# Mutating a nanobody against an Aquimarina NTF2 family protein

The target is a nuclear transport factor 2 (NTF2) family protein from Aquimarina, possibly a single domain of it.

Target sequence: MLGTGCNNQKEKQNFSIEKDQKSVMAILKILDNHTISTEDKMKVWVDDLVHMAPNQPLITDKMALIAHIDKEKEFGFADMKHEITEIHSYQEIVVMQGKVTGTFYPANTETSNTFSTKNLFVFRRIKNDSLKIWKVIFNMTS

The binder is a 113-residue nanobody (VHH), numbered sequentially rather than by an antibody scheme.

Starting sequence: QVQLQESGGGLVQAGGSLRLSCAASGNIANLYLMGWYRQAPGKEREFVAAINSKGSTTYADSVKGRFTISRDNAKNTVYLQMNSLKPEDTAVYYCASLFDGYWGQGTQVTVSS

The predicted pose of the binder on its target:
């Protein structure tokens, strides 16, 4: 019928940008919540992850990331808020530039320290068009 | 890798003062939240003080008014000035890079009555 071949290719994407943005926001809310267990947070990462934190060796597997997160807990806890600055959807990945503002609470005190970062995330599409974190790099900004 | 080295510990009489230093070394970029923890014999490690890159400080209630944390960002060095020391301040004091997850080796502070 009228323009079906051309319109079908142009109207149908392999992915939905709006769905991707919602999926990324849901993953970031899990990362933001210090009350979510390390085990549950690992569910949003692929097994062959790459985690590039400042002043750290490269982390390339879930066991090493778990150990890193558990070591950070020795010092206290943080509440964070990820904000998306830009997000770009592709056939196999989603790339997200963002920032974090956060508050760190050392143990045995009610006082806190604020911090911020700039971040780049790469998410991989897995079965059923769901997303998991593949790569992240971030740096402290204040 | 970040390596943290404490110095300035020792034996001091109650009411006295000590100044601890913590030098960071290795391939250091920026250390945004630095601090001190301590562990007395038979007790859990506890937070003492922290300072962020803007100079904002946080103290445990037990040391407020007696201890002052400071940092020299150009030297990647953090200081803990400890005044009006009490026997209950006796502990191994550990420097920490809180966001990066690094501990120093510790320095002994002993306060005699």
């Amino acid at each position: 019928m009228l323009g079906t071949g051309c319109n079908n290719q142009k109207e149908k994407q392999n992915f939905s940008i709006e769905k991707d943005q919602k999926s990324v926001m849901a993953i970031l809310k899990i990362l933001d919540n210090h009350t979510i267990s390390t085990e549950d947070k690992m569910k949003v990462w692929v097994d062959d992850l790459v985690h590039m934190a400042p002043n750290q060796p490269l982390i390339t597997d879930k066991m090493a990331l778990i150990a890193h997160i558990d070591k950070e807990k020795e010092f206290g806890f943080a509440d964070m808020k990820h904000e998306i600055t830009e997000i770009h959807s592709y056939q196999e990945i989603v790339v997200m530039q963002g920032k974090v503002t956060g508050t760190f609470y050392p143990a045995n005190t009610e006082t806190s320290n604020t911090f911020s970062t700039k971040n780049l995330f790469v998410f991989r599409r897995i079965k059923n068009d769901s997303l998991k974190i593949w790569k992240v790099i971030f740096n402290m900004t204040s | 890798q970040v390596q943290l080295q404490e110095s300035g510990g020792g034996l001091v009489q109650a009411g006295g003062s000590l100044r601890l230093s913590c030098a960071a070394s290795g391939n250091i970029a920026n250390l945004y939240l630095m601090g001190w923890y301590r562990q007395a014999p038979g007790k859990e490690r506890e937070f003492v003080a922290a300072i962020n890159s803007k100079g904002s400080t946080t103290y445990a209630d037990s040391v407020k008014g007696r201890f002052t944390i400071s940092r020299d960002n150009a030297k990647n060095t953090v200081y803990l000035q400890m005044n009006s020391l009490k026997p209950e301040d006796t502990a191994v004091y550990y420097c920490a890079s809180l966001f990066d997850g690094y501990w120093g080796q510790g320095t002994q502070v002993t306060v005699s009555s």

The site on the target spans a loop around N55 and Q56, a helical stretch from H68 to F75, and strands and loops carrying F104, P106, T111, N113, F115 and M140. Nothing here is measured in a lab: the structures are predicted, and each effect is judged from the modelled interface.

Each design is built on the current lead and compared with it, beginning with the starting nanobody.

## K54S/G101D

The K54S/G101D variant is predicted to bind the target far less avidly than the current lead. In the lead, K54 in CDR2 rests against target S142, and the backbone of G101 in CDR3 hydrogen-bonds to target K71. The variant has no reliable pose. Aspartate might be repelled by nearby target E72, but shortening the lysine could also contribute.

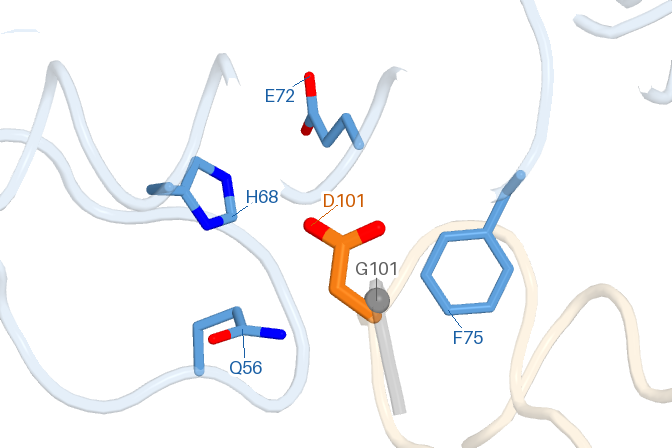
G101D beside target Q56, H68, E72 and F75, with the old side chain gray, the new one orange and target residues blue. The close-ups each come from a single predicted structure, whose polar contacts are dashed; some don't hold up in repeat predictions, and the text doesn't count them.

## L33N/Y102L

The L33N/Y102L pair is predicted to compromise affinity severely. L33 in CDR1 normally lies against target F104 and N113, while Y102 in CDR3 hydrogen-bonds to target Q56 and the N55 backbone. The model cannot place this variant confidently. Asparagine is probably a poor partner for the phenyl ring, and leucine has no hydroxyl to offer the loop.

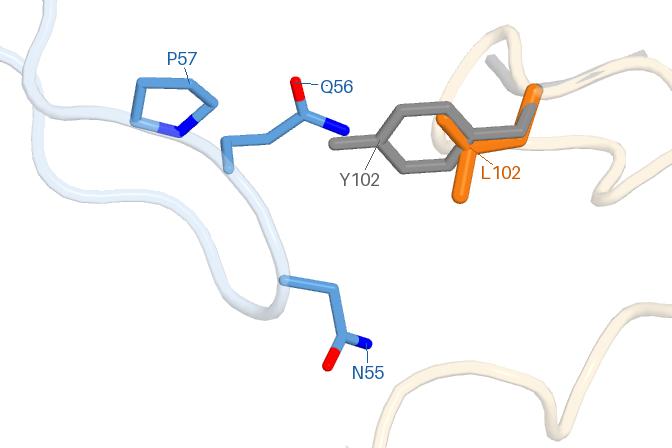
Y102L overlaid on the lead's pose, near target N55, Q56 and P57.

## F99W/Y102S

Modelled binding with F99W/Y102S worsens sharply. F99 in CDR3 sits among target F104, F115 and M140, a hydrophobic cluster well suited to a phenyl ring. Tryptophan may be too large there, and serine is much shorter than the tyrosine reaching target N55 and Q56. With no dependable pose, both explanations remain guesses.

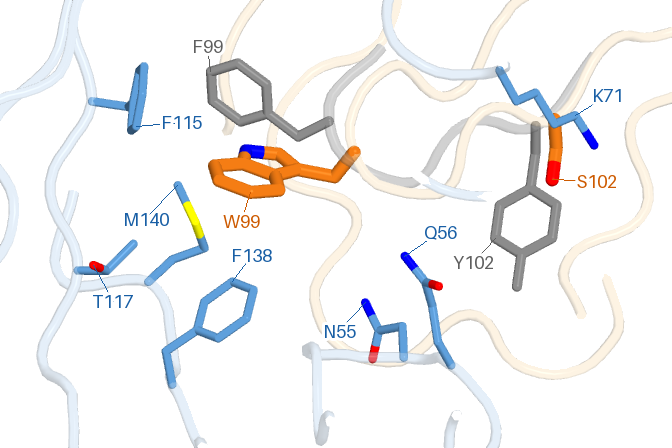
F99W and Y102S with target N55, Q56, K71, F115 and M140.

## L31M/T58A

The L31M/T58A variant is expected to bind much more weakly than the current lead. CDR1 position 31 only grazes target N55, whether leucine or methionine. In CDR2, T58 leans on target T111 and hydrogen-bonds to N113, whereas alanine merely brushes N113. The missing hydroxyl is the likelier cause, though T58A is not tested alone.

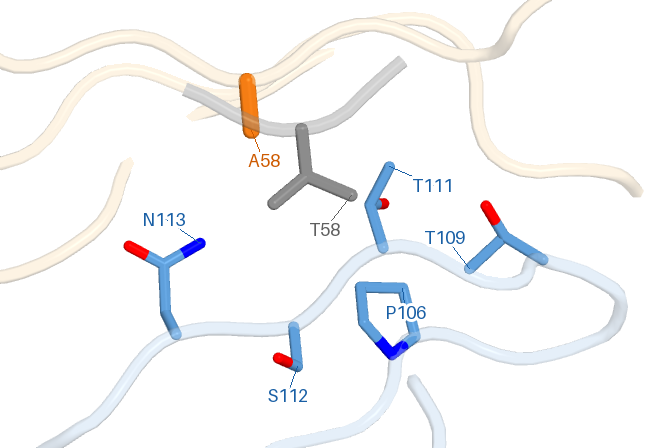
T58A near target P106, T109, T111, S112 and N113.

## Y32F/L33P

The Y32F/L33P pair greatly reduces predicted affinity, and no convincing pose emerges. In the lead, these CDR1 neighbours meet the target's strands, Y32 at M140 and L33 at F104 and N113. Phenylalanine removes only a hydroxyl, while proline restricts the backbone and removes its amide hydrogen. Proline looks more disruptive, but their effects cannot be separated.

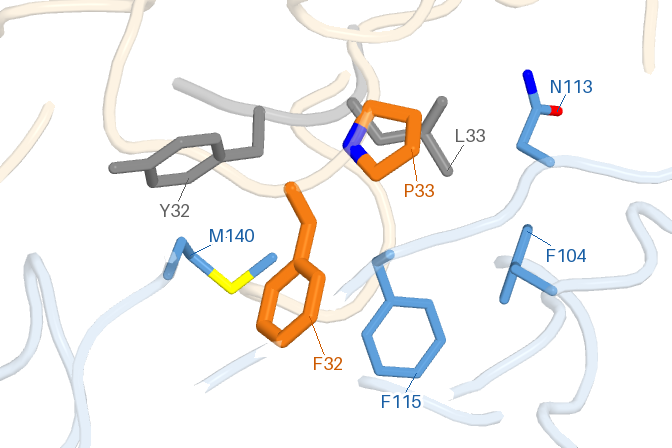
Y32F and L33P overlaid on the lead's pose, with target F104, N113, F115 and M140.

## A29S/G101Y

Predicted binding with A29S/G101Y improves. In CDR1, A29 hardly reaches target N55, but S29 makes a backbone hydrogen bond to it. Y101 replaces glycine's backbone bond to target K71 with packing along H68, K71, E72 and F75, plus a hydrogen bond to E72.

A broad ring with a polar tip plausibly suits this partly aromatic, partly charged helix. Some contacts disappear: binder L33 with target F104, binder L98 with target F75, and the bond from binder Y102 to target Q56. Both mutations carry forward into the new lead.

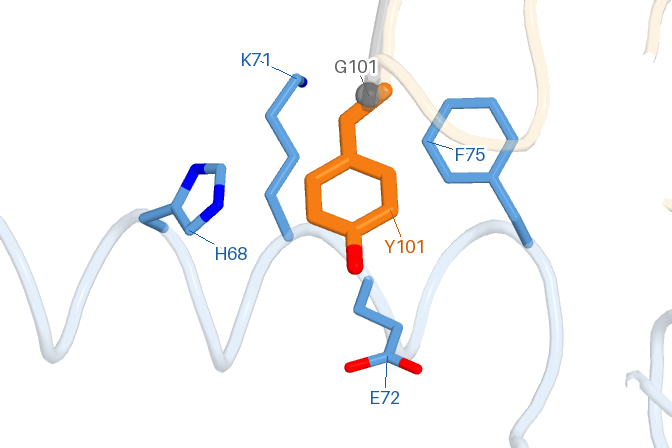
G101Y with target H68, K71, E72 and F75.

## S29R/Y32A

The S29R/Y32A variant is expected to bind far less tightly than the current lead. R29 touches target N55 but loses the backbone bond. Y32 had packed against target M140 and hydrogen-bonded to its backbone, and alanine scarcely reaches it. Binder L33 regains target F104, while binder Y101 loses target K71. The lost bonds and ring packing probably outweigh that gain.

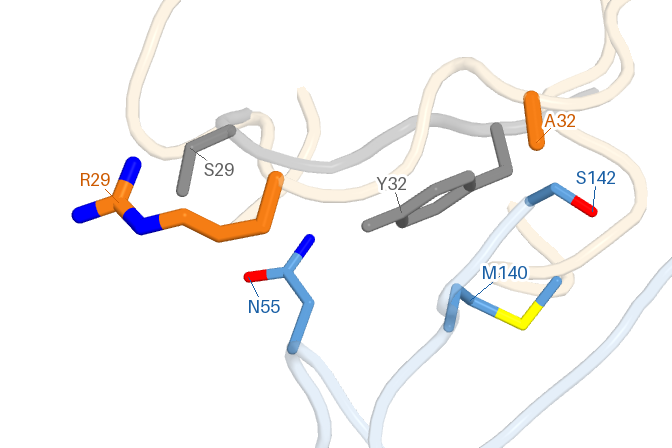
Y32A and S29R with target N55, M140 and S142.

## A96Q/Y102F

The A96Q/Y102F pair is predicted to cut affinity heavily, leaving no trustworthy pose. A96, at the base of CDR3, sits against target F75, where a long polar glutamine may not fit. Phenylalanine at 102 also lacks the hydroxyl available for the lead's bond to the target N55 backbone.

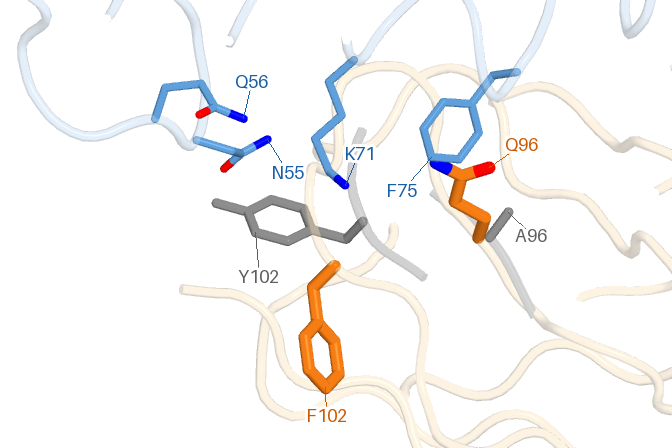
Y102F and A96Q overlaid on the lead's pose, with target N55, Q56, K71 and F75.

## T58N/Y101I

Computed binding with T58N/Y101I holds. N58 keeps threonine's hydrogen bond to target N113 and adds bonds to T111 and the S112 backbone. I101 covers the same target helix residues as tyrosine, trading the E72 bond for a backbone bond to K71. Binder Y102 recovers its bond to target Q56.

This suggests that 58 accepts another small polar residue and 101 another bulky one, although a gain could be masking a loss. The lead stays unchanged.

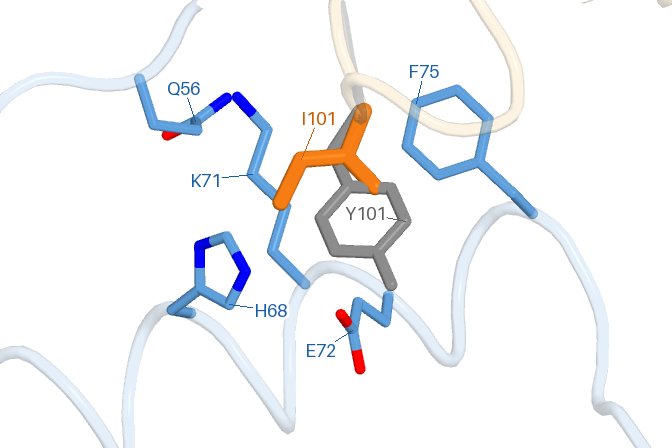
Y101I beside target Q56, H68, K71, E72 and F75.

## D100T/Y101G

The D100T/Y101G variant is expected to bind far less avidly than the current lead. D100 in CDR3 hydrogen-bonds to target N55 and, through its own backbone, to Q56. Threonine removes the carboxylate, and glycine removes the side chain covering the target helix. The variant's pose is uncertain, perhaps because adjacent anchors weaken together.

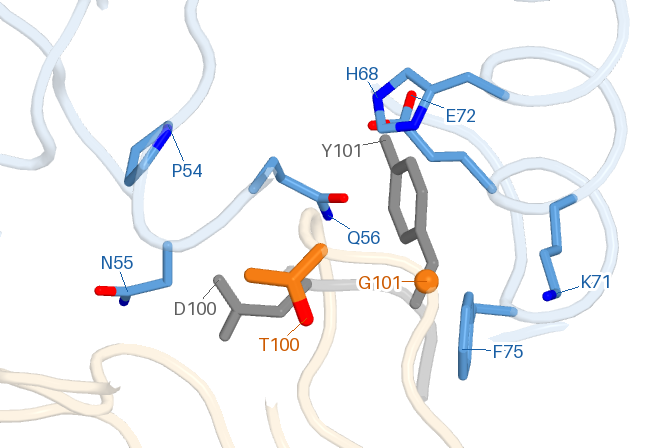
Y101G and D100T with target N55, Q56, H68, K71, E72 and F75.

## A96T/Y102I

The A96T/Y102I pair compromises predicted affinity. T96 still contacts target F75, as alanine did. I102 loses tyrosine's bond to the target N55 backbone and only skims N55, Q56 and F75, while binder V2 now touches N55. The lost bond may matter in this lead, or threonine's branch may be awkward beside the ring.

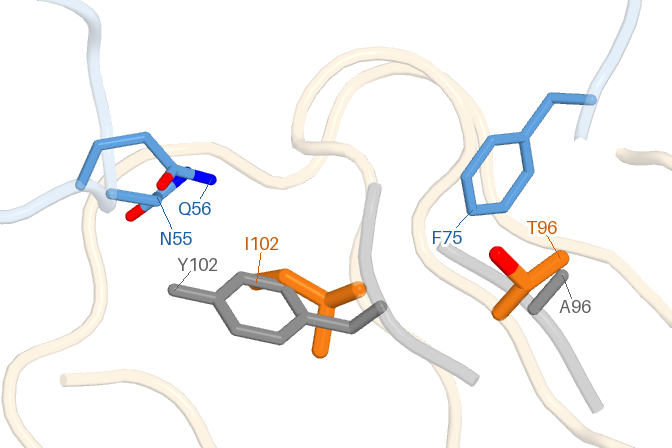
Y102I and A96T near target N55, Q56 and F75.

## L33V/S97P

Modelled binding with L33V/S97P worsens greatly, with no settled pose. L33 contacts target N113 in the lead, and valine has less reach. S97 has little contact with target F75, so any harm from proline would more likely come from reshaping CDR3.

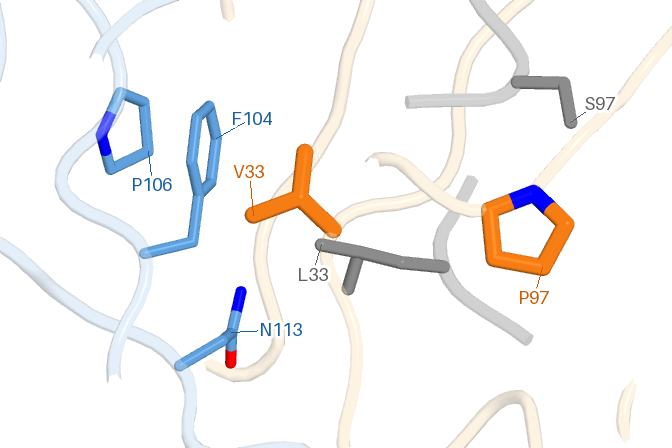
L33V and S97P with target F104, P106 and N113.

## S56D/D100E

The S56D/D100E variant is predicted to bind more avidly than the current lead. CDR2 position 56 makes no consistent target contact with either residue. E100 keeps the hydrogen bond and packing at target N55, and packs against Q56 in place of aspartate's backbone bond. Binder L31 settles against target N55, while binder Y102 loses its bond there.

Glutamate's extra methylene may fit this loop better, but an indirect contribution from S56D is possible. Both mutations join the lead.

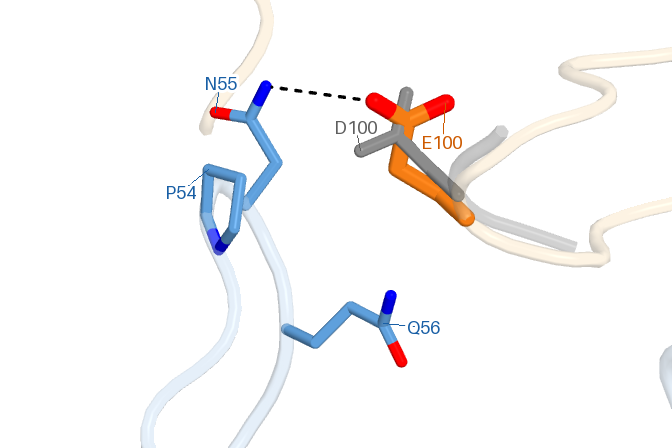
D100E with target P54, N55 and Q56.

## E100D/Y101G

The E100D/Y101G pair is predicted to lower affinity substantially. D100 restores its earlier bonds to target N55 and Q56, but G101 barely reaches target K71 and F75. Binder T58, L98 and Y102 regain contacts with target T111, F75 and N55, respectively, without making up the difference. Uncovering the helix is probably the main cost, although position 100 changes too.

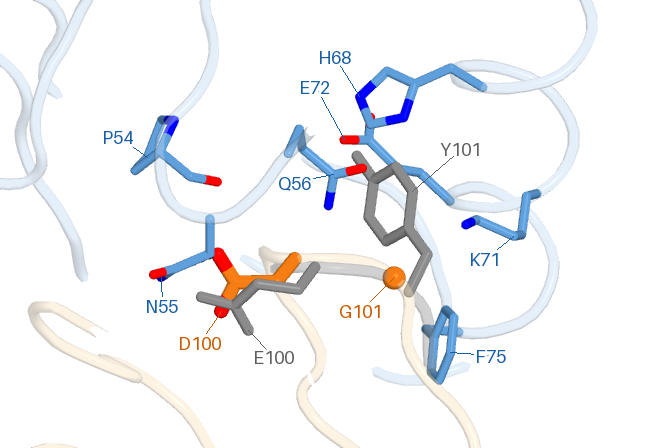
E100D and Y101G with target N55, Q56, H68, K71, E72 and F75.

## L98I/Y102I

Predicted binding with L98I/Y102I improves. L98 in CDR3 contacts target F104, whereas I98 reaches both F75 and F104, and binder L33 also regains F104. Isoleucine's branching may fit better between the rings.

Y102 is only marginally in contact in this lead, and I102 just brushes target F75. Tyrosine's bond to the target is already gone, which could explain why Y102I fares differently here than alongside A96T. Both mutations are kept.

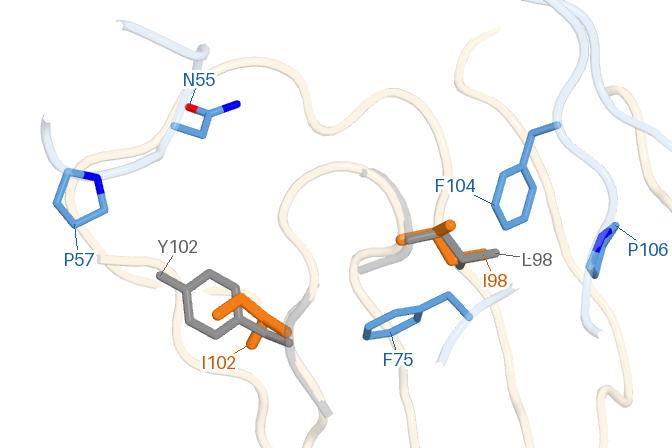
L98I and Y102I with target N55, P57, F75, F104 and P106.

## What this target wants from a binder

The best design overall is A29S/S56D/L98I/D100E/G101Y/Y102I. It has a confidently modelled interface and is predicted to bind far better than the starting nanobody.

Final sequence: QVQLQESGGGLVQAGGSLRLSCAASGNISNLYLMGWYRQAPGKEREFVAAINSKGDTTYADSVKGRFTISRDNAKNTVYLQMNSLKPEDTAVYYCASIFEYIWGQGTQVTVSS

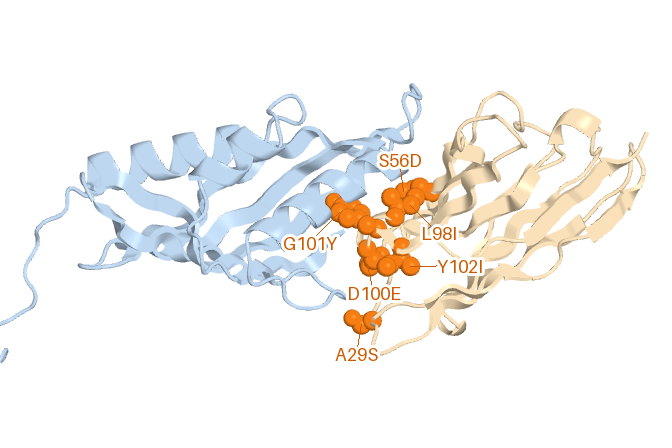
The final complex, with the target pale blue, the binder pale orange and side chains that differ from the start as orange spheres.

Mutations always come in pairs here, so individual preferences are inferences. The predictions favor a hydrophobic CDR3 core: a small A96 against target F75, I98 between target F75 and F104, and F99 among target F104, F115 and M140. At binder position 101 they favor bulk along the helix, as tyrosine or possibly isoleucine. Framework Y37 and W103 also meet target F75, and framework F47 covers target P106 and T109, though none of these is varied.

At the polar edges, the predictions favor binder E100 and the S29 backbone for bonding to target N55, and threonine or asparagine at binder 58 for target N113. In CDR1, they favor keeping Y32 against target M140 and L33 against target F104 and N113. Binder position 102 seems to depend on its neighbours, and 56 has no clear interface role.

The predictions argue against stripping the side chains at binder 32, 58 or 101, shortening L33, enlarging A96 or F99, placing aspartate at 101, or introducing proline at 33 or 97.